The surface covered by this nanobody is a mostly helical face of a bacterial plasmid stabilization protein, together with a short strand near the target's N terminus.

Target sequence: MKIVWTDEALADIEWIVEQVAEYASPESAYRYLEEFEKIVELASHFPKMGKLGQVKGTRELYPIKGKYRIVYHQPSENILEVITVVMARKLYP

Starting nanobody sequence: QVQLQESGGGLVQPGGSLRLSCAASGFAGGSYYDYWVRQAPEKGLEWVSTIDGSTGKVYYADSVKGRFTVSRDNAKNTLYLQMNSLKPEDAAQYYCAKFGSDSSKTYGFYRGQGTQVTVSS

The two are predicted to dock like this:
């Protein structure tokens, strides 16, 4: 299944990676990005594995021991689209 | 198709130098993250360095600071790792890795086959 990231989701990842690199370590930032990619890749094979999201038609993944929330949906049978990545305690929508 | 190919590994004496190259092709362009990582026998992957593609800022693991330097030639889509003052503990298979997308906008974490660095007296 093709994995697409919205412009917002890519900006979210960049923000998170920069914050983690500055306030924890660059190594942690690398590992967080790797973990985000791994869980999205897994969801591309099992698209219903995510919890039903607050926004209708979306699902949510909780990587990094639940510290983050990845919101995704399927615009088609062959596409999984990552809409945004936020800290889990941040309000979304 | 995305490809990453590392080269420049070899056998070197302690205190010696090597320059590794990572040629990239098939990416959609864009400034994402470029990494050097390494794996010694019977050990897990160890993070070595990151280039932030958007800012050009480079980060290094403490174990290599002051000895290793990363650079990039955007015209050749090639990432370099200059390794000086090599130690036996630097012996490993070295990989470049990139977070980015192919021409079809499929995003992922891509890693090459690696190049071997051996340090022995």
């Amino acid at each position: 299944m093709k994995i697409v990231w919205t412009d917002e989701a890519l900006a979210d990842i960049e923000w998170i990676v920069e914050q983690v690199a500055e306030y924890a370590s660059p190594e942690s930032a690398y590992r967080y990005l790797e973990e985000f990619e791994k869980i999205v890749e897994l969801a591309s094979h099992f698209p219903k594995m995510g919890k039903l999201g607050q926004v209708k038609g979306t699902r949510e993944l909780y990587p990094i021991k639940g510290k983050y929330r990845i919101v995704y949906h399927q615009p088609s049978e062959n596409i999984l689209e990552v809409i945004t990545v936020v800290m889990a305690r941040k309000l979304y929508p | 198709q995305v490809q990453l190919q590392e080269s420049g590994g070899g056998l070197v004496q302690p205190g010696g130098s090597l320059r590794l190259s990572c040629a990239a092709s098939g990416f959609a362009g864009g400034s994402y993250y470029d990494y050097w990582v390494r794996q010694a026998p019977e050990k897990g992957l160890e993070w070595v360095s990151t280039i932030d593609g958007s800012t050009g800022k480079v980060y290094y693991a403490d174990s290599v600071k002051g000895r290793f330097t990363v650079s990039r030639d955007n015209a050749k889509n090639t990432l370099y790792l200059q390794m000086n003052s090599l130690k036996p503990e630097d012996a490993a298979q070295y990989y470049c890795a990139k977070f980015g997308s192919d021409s079809s906008k499929t995003y992922g974490f891509y890693r090459g086959q690696g190049t071997q660095v051996t340090v022995s007296s």

All structures and binding outcomes here are computational predictions, not measurements. Residues are numbered sequentially along each chain, not by an antibody scheme, and those of the target are marked as such. Each mutant is made from and compared with the parent, the best design up to that point.

Per the model, Y32→W in CDR1 with Y59→K in CDR2 probably impairs recognition of the target. In the parent, Y32 grazes target L10, and Y59 rests against target A21 and P26. Lysine may suit that nonpolar patch poorly, but the mutant cannot be placed reliably and neither mutation can be blamed alone. The parent is retained.

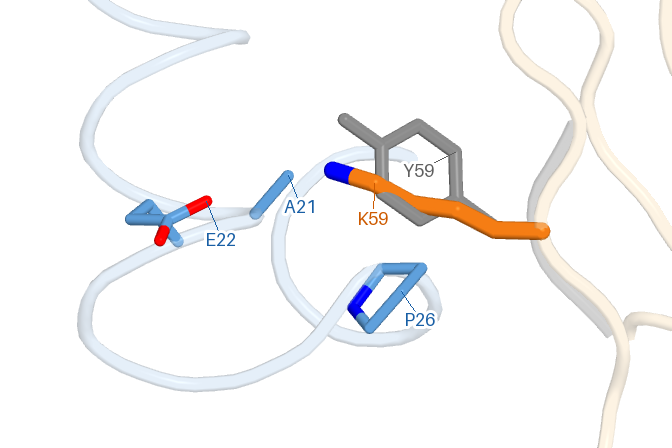
Y59→K beside target A21, E22 and P26, with the old side chain in gray, the new one in orange and target residues in blue. Only one of the repeated predictions is pictured each time, with dashes for its possible hydrogen bonds; the description keeps to bonds found in a majority of the models.

The D52→R mutant, in CDR2, looks like a large improvement in predicted binding. Aspartate makes no steady contact, whereas arginine lies along target E14 and E18 and forms salt bridges to both. Y33 and Y59 also gain hydrogen bonds to target E18, and Y33 settles against it. Exchanging a negative charge for a long, positive side chain beside these acidic helix residues likely explains the gain. This mutant becomes the parent.

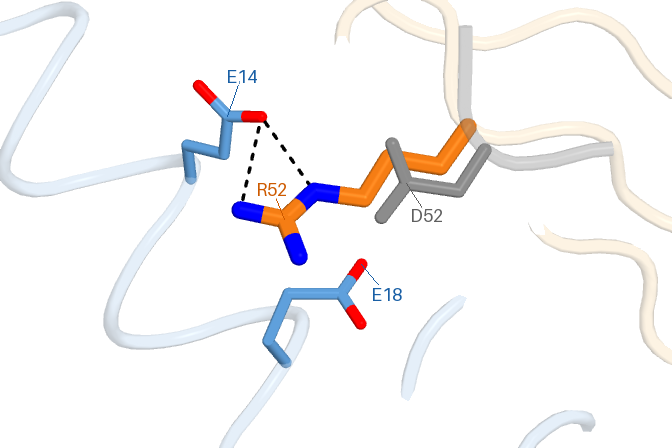
D52→R with target E14 and E18.

Predicted affinity for Y107→F, in CDR3, is essentially unaltered. Either residue forms a backbone-to-backbone hydrogen bond with target I3 and sets its ring against target W5 and L10. The tyrosine hydroxyl therefore appears dispensable, although removing it offers no advantage, and Y107 stays.

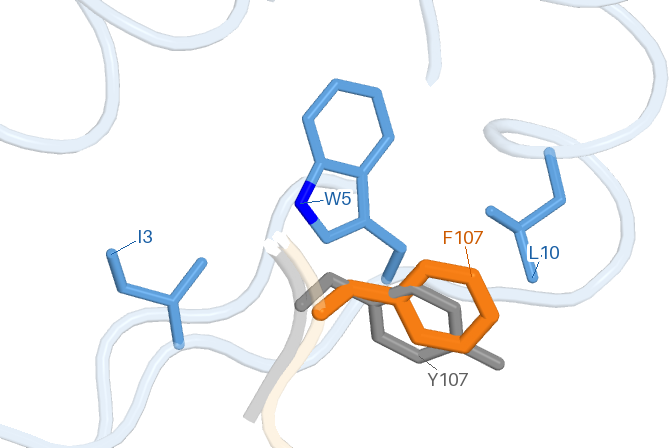
Y107→F with target I3, W5 and L10.

With T106→D in CDR3, computed binding stays put. Threonine only brushes target K2 and I3, while aspartate sits against that lysine and hydrogen bonds to the isoleucine backbone. The added contacts bring no evident benefit, perhaps because they only repay the cost of taking a carboxylate out of water. The mutation is not kept.

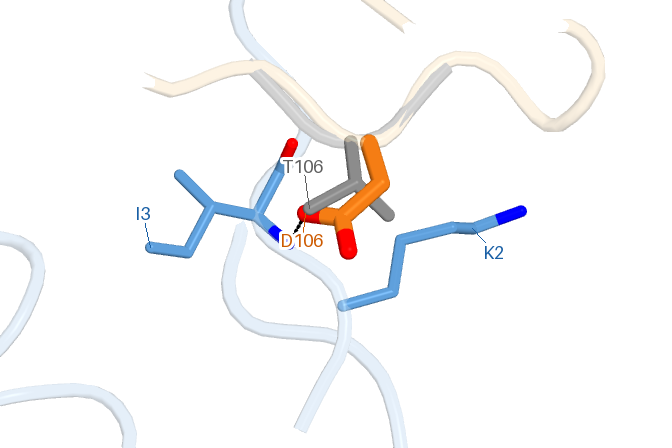
T106→D with target K2 and I3.

The F109→S variant, in CDR3, is expected to bind more weakly than the parent. Phenylalanine spreads across target Y30, L33, E34 and E37, whereas serine offers only a hydrogen bond to target E37. F99 gains contact with target L10, but this apparently cannot replace the nonpolar surface lost with the ring. The parent stands.

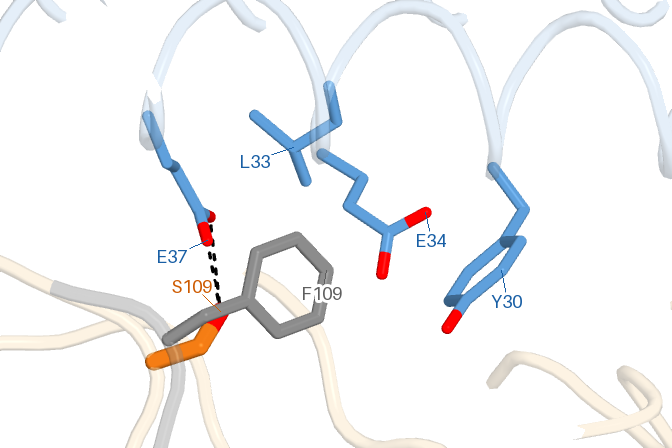
F109→S with target Y30, L33, E34 and E37.

R52→T in CDR2 with K105→Y in CDR3 is a predicted regression from the parent and is set aside. Threonine loses the salt bridges to target E14 and E18, and the hydrogen bonds from Y33 and Y59 to target E18 also disappear. Position 105 skims target K2, I3 and V4 with either side chain. The contacts point to the missing arginine, though this pair alone cannot separate the two mutations.

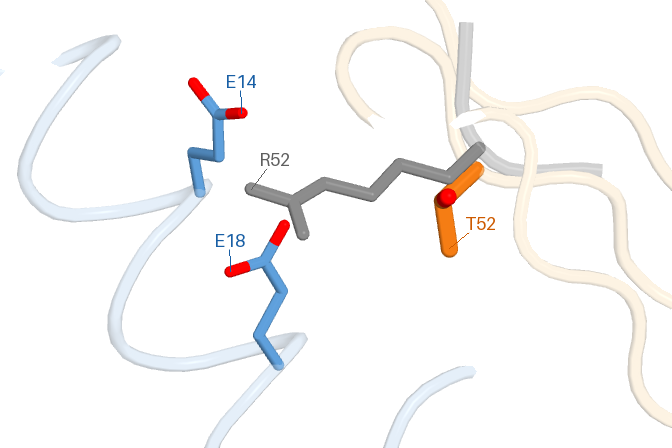
R52→T with target E14 and E18.

According to the model, S101→V in CDR3 probably impairs recognition severely. Neither serine nor valine touches the target consistently, so the contacts do not explain the result. A branched, nonpolar side chain might disturb the shape of the loop, but that is conjecture. S101 is retained.

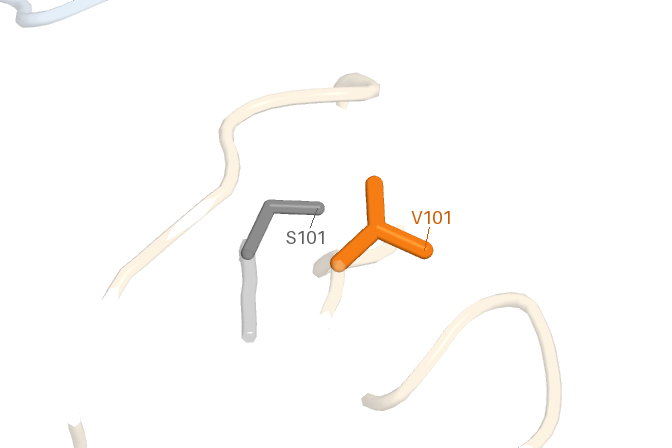
S101→V, with no target residue near enough to be drawn.

The S104→D mutant, also in CDR3, looks neutral in the prediction. Both residues hydrogen bond to target K2 through their own backbone, an interaction that needs no particular side chain. A negative charge near that lysine adds no apparent benefit, and the parent is unchanged.

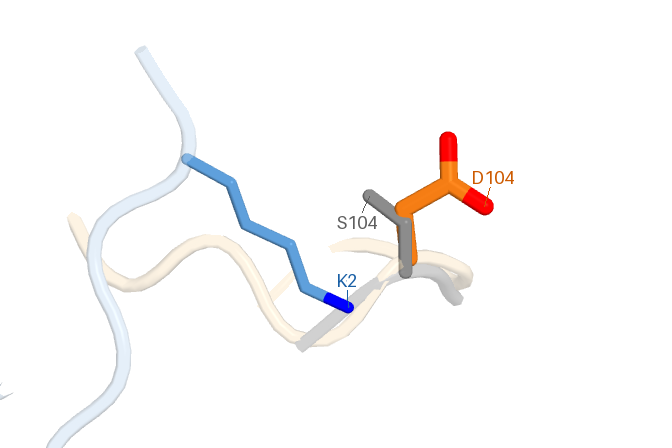
S104→D with target K2.

Modelled affinity for Y35→D, in CDR1, is heavily compromised. Tyrosine leans on target Y30 and L33, while aspartate reaches only the former. Y33 also loses its hold on target E18, and a new salt bridge between R111 and target E34 does not compensate. Placing a charge against this hydrophobic patch is probably costly. The mutation is dropped.

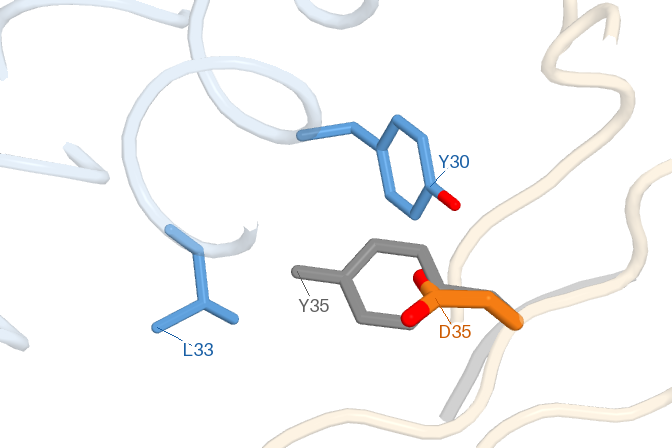
Y35→D with target Y30 and L33.

With Y33→E in CDR1, predicted binding goes down. Tyrosine contacts target E14, V17, E18 and L33 and hydrogen bonds to target E18, but glutamate keeps only target L33. R52 loses its salt bridge to target E14, and Y59 its hydrogen bond to target E18. New contacts of Y32 with target E14 and R52 with target V17 fall short of offsetting this, plausibly because the added acid is repelled by the target's glutamates. Y33 stays.

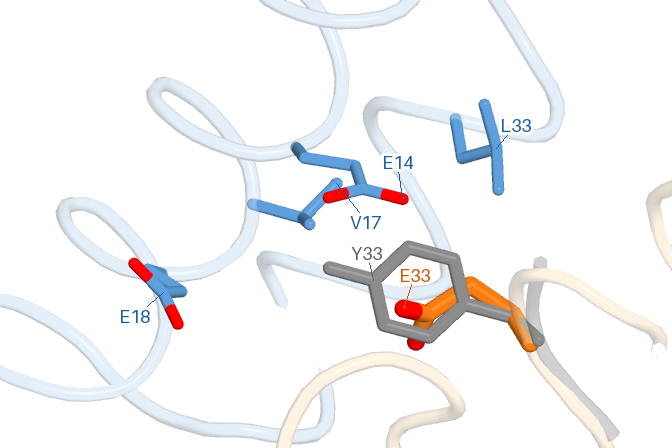
Y33→E with target E14, V17, E18 and L33.

The K105→Y variant is expected to bind on par with the parent and is not adopted. Lysine and tyrosine alike make only glancing contact with target K2, I3 and V4. Since this mutation is neutral alone, the earlier loss with R52→T and K105→Y most likely comes from removing the arginine.

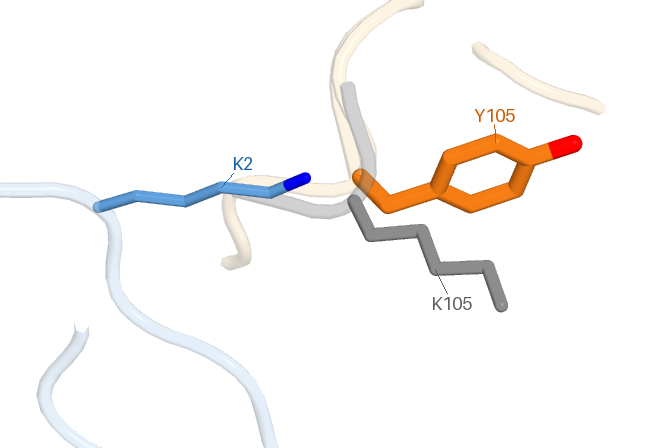
K105→Y with target K2.

Y33→F with Y35→V gives no appreciable predicted change from the parent, which is kept. F33 lacks the hydrogen bond to target E18 but lies against target I13, E14, V17 and L33. V35 holds target Y30 and gives up target L33. R52 loses its packing against both target glutamates and its salt bridge to target E14, while Y32, F99 and Y107 gain contacts with target E14, I13 and V4, respectively. New packing may balance the lost polar interactions, suggesting that both positions accept these nonpolar replacements, at least together.

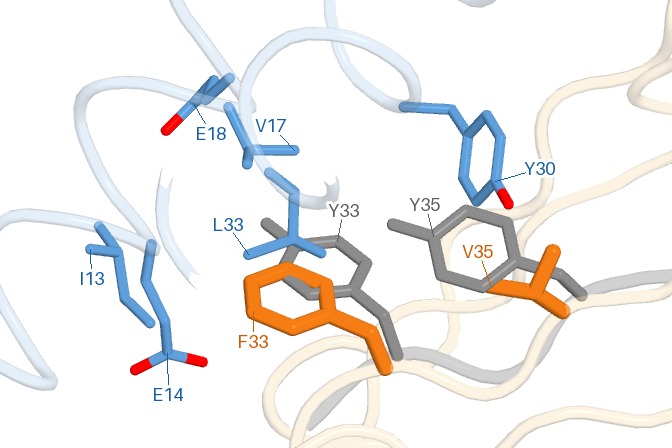
Y33→F and Y35→V with target I13, E14, V17, E18, Y30 and L33.

Per the model, Y33→N with S104→W probably causes a large loss of recognition. The parent uses Y33 to span target E14, V17, E18 and L33, and the S104 backbone to hold target K2. The mutant has no dependable modelled arrangement, so its contacts are unknown. Loss of the ring at 33, added bulk at 104, or both could be responsible. Neither mutation is carried forward.

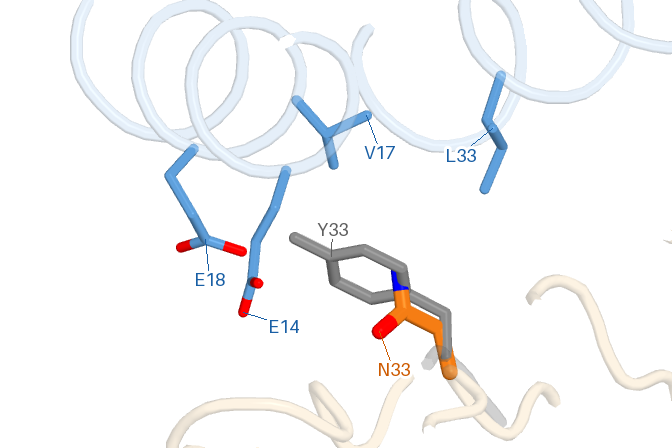
Y33→N, with the variant laid onto the parent's pose, beside target E14, V17, E18 and L33.

The mutant combining Y35→F and F109→L looks like a large step backward in predicted binding and is discarded. In the parent, both rings meet target Y30 and L33, and F109 extends to target E34 and E37. The mutant's position on the target is too uncertain to compare contacts. Both mutations are conservative, but altering two side chains on one patch may disturb their joint fit, and their separate effects are unresolved.

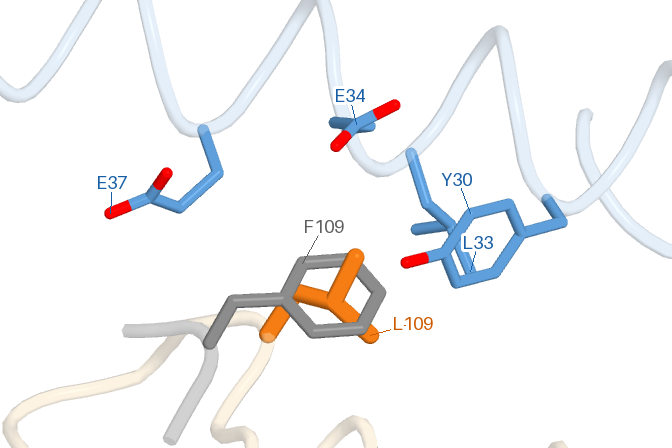
F109→L with target Y30, L33, E34 and E37.

Computed affinity for Y32→I, in CDR1, is improved. Both side chains rest on target L10, so the contacts offer no clear explanation. A compact aliphatic group may simply fit beside that leucine better than a phenol ring. The mutant becomes the parent, now carrying I32 and R52.

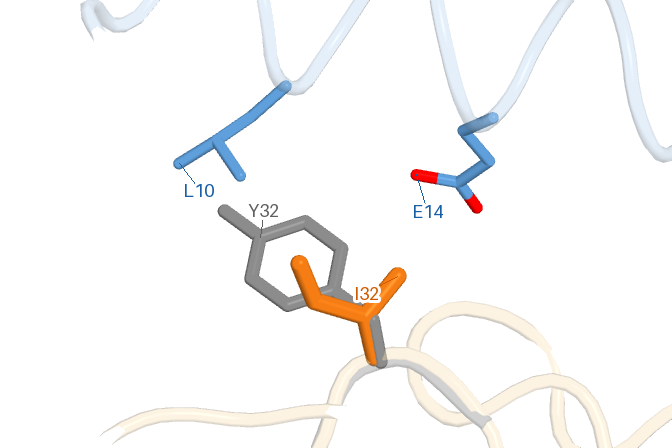
Y32→I with target L10 and E14.

With K105→G, modelled binding holds steady. Position 105 remains at the fringe of target K2, I3 and V4, while neighbouring T106 gains contact with target I3. As with tyrosine at this position, the result suggests that the lysine side chain contributes little. The parent is unchanged.

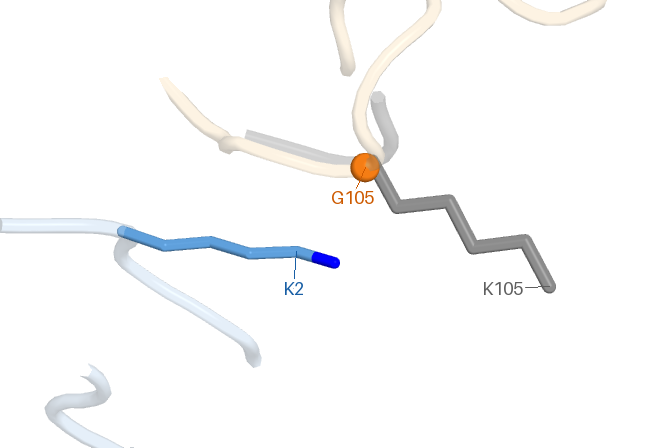
K105→G with target K2.

The F99→V variant, in CDR3, is predicted to bind far more weakly than the parent. Phenylalanine reaches target W5, L33 and E37, linking strand and helix, whereas valine scarcely meets target L33. Y33 also loses target L33, and the backbone hydrogen bonds from L45 to target R31 and from S104 to target K2 vanish. Although I32 gains target E14 and T106 engages target K2, the shorter side chain probably leaves a gap that loosens the wider interface. F99 is retained.

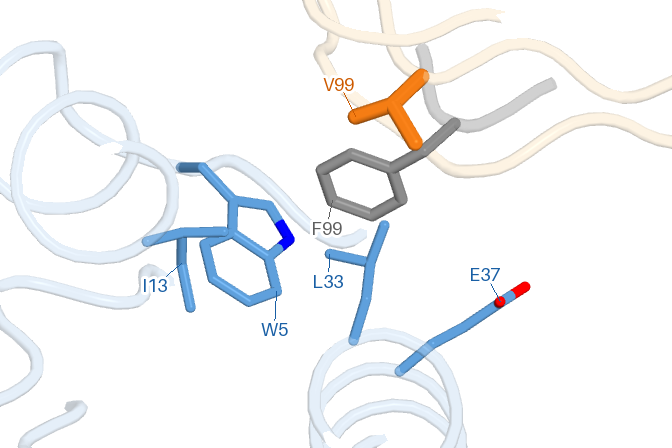
F99→V with target W5, I13, L33 and E37.

K105→G with F109→L is a predicted improvement on the parent, and both mutations are carried forward. Position 105 still only skirts the target strand. Leucine keeps contact with target E34 and E37 but gives up target Y30 and L33, and F99 loses target E37, so the contacts do not account for the gain. Because K105→G alone is neutral on the same parent, F109→L likely makes the difference, alone or together with the glycine. Its poor showing beside Y35→F, on an earlier parent, suggests that the surrounding residues matter.

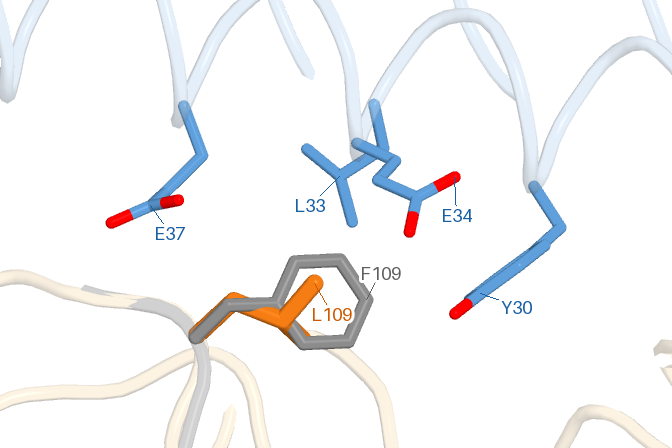
F109→L with target Y30, L33, E34 and E37.

In the model, Y33→D probably impairs recognition sharply. Tyrosine covers target E14, V17, E18 and L33, hydrogen bonding to target E18 and to the backbone of target E14. Aspartate hardly reaches target V17, while R52 lets go of target E14 and Y59 loses its hydrogen bond to target E18. As with glutamate, lost packing and charge repulsion are the likely causes. The parent is kept.

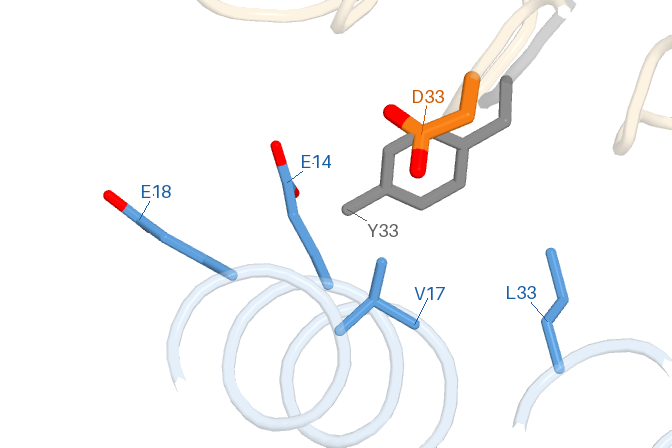
Y33→D with target E14, V17, E18 and L33.

The best design overall carries Y32→I, D52→R, K105→G and F109→L. It is predicted to bind far better than the starting nanobody, and its interface is modelled with confidence.

Final nanobody sequence: QVQLQESGGGLVQPGGSLRLSCAASGFAGGSIYDYWVRQAPEKGLEWVSTIRGSTGKVYYADSVKGRFTVSRDNAKNTLYLQMNSLKPEDAAQYYCAKFGSDSSGTYGLYRGQGTQVTVSS

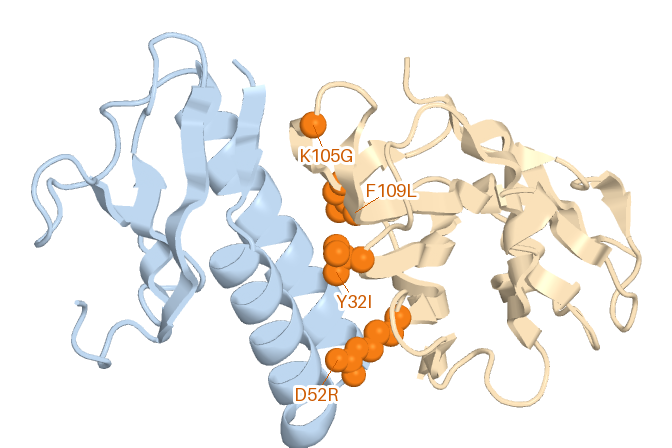
The whole final complex, with the target in pale blue, the binder in pale orange and the side chains that differ from the start as orange spheres.

The predictions favor a binder that meets target E14 and E18 with a long, positive side chain, arginine at 52, supported by hydrogen bonds from Y33, S54 and Y59. Beside this polar cluster they favor broad hydrophobic coverage: an aromatic ring at 33 over target V17 and L33, phenylalanine at 99 between target W5 and L33, and an uncharged side chain at 35 against target Y30, with tyrosine the best supported. Isoleucine is preferred to tyrosine at 32, and 109 needs a sizeable nonpolar residue, with leucine doing best alongside I32, Y35 and G105. Framework V37, L45 and W47, which are not varied, complete the cover of target P26, E27, Y30 and R31.

Along the target strand, the modelled grip rests on backbone hydrogen bonds from 104 and 107 and an aromatic ring at 107, while the single mutations tried at 104 to 106 make little difference. The predictions disfavor acidic residues at 33, 35 and 52, threonine at 52, small side chains at 99 and 109, and the pairing of F35 with L109. They also disfavor valine in place of S101, even though that position makes no steady contact with the target.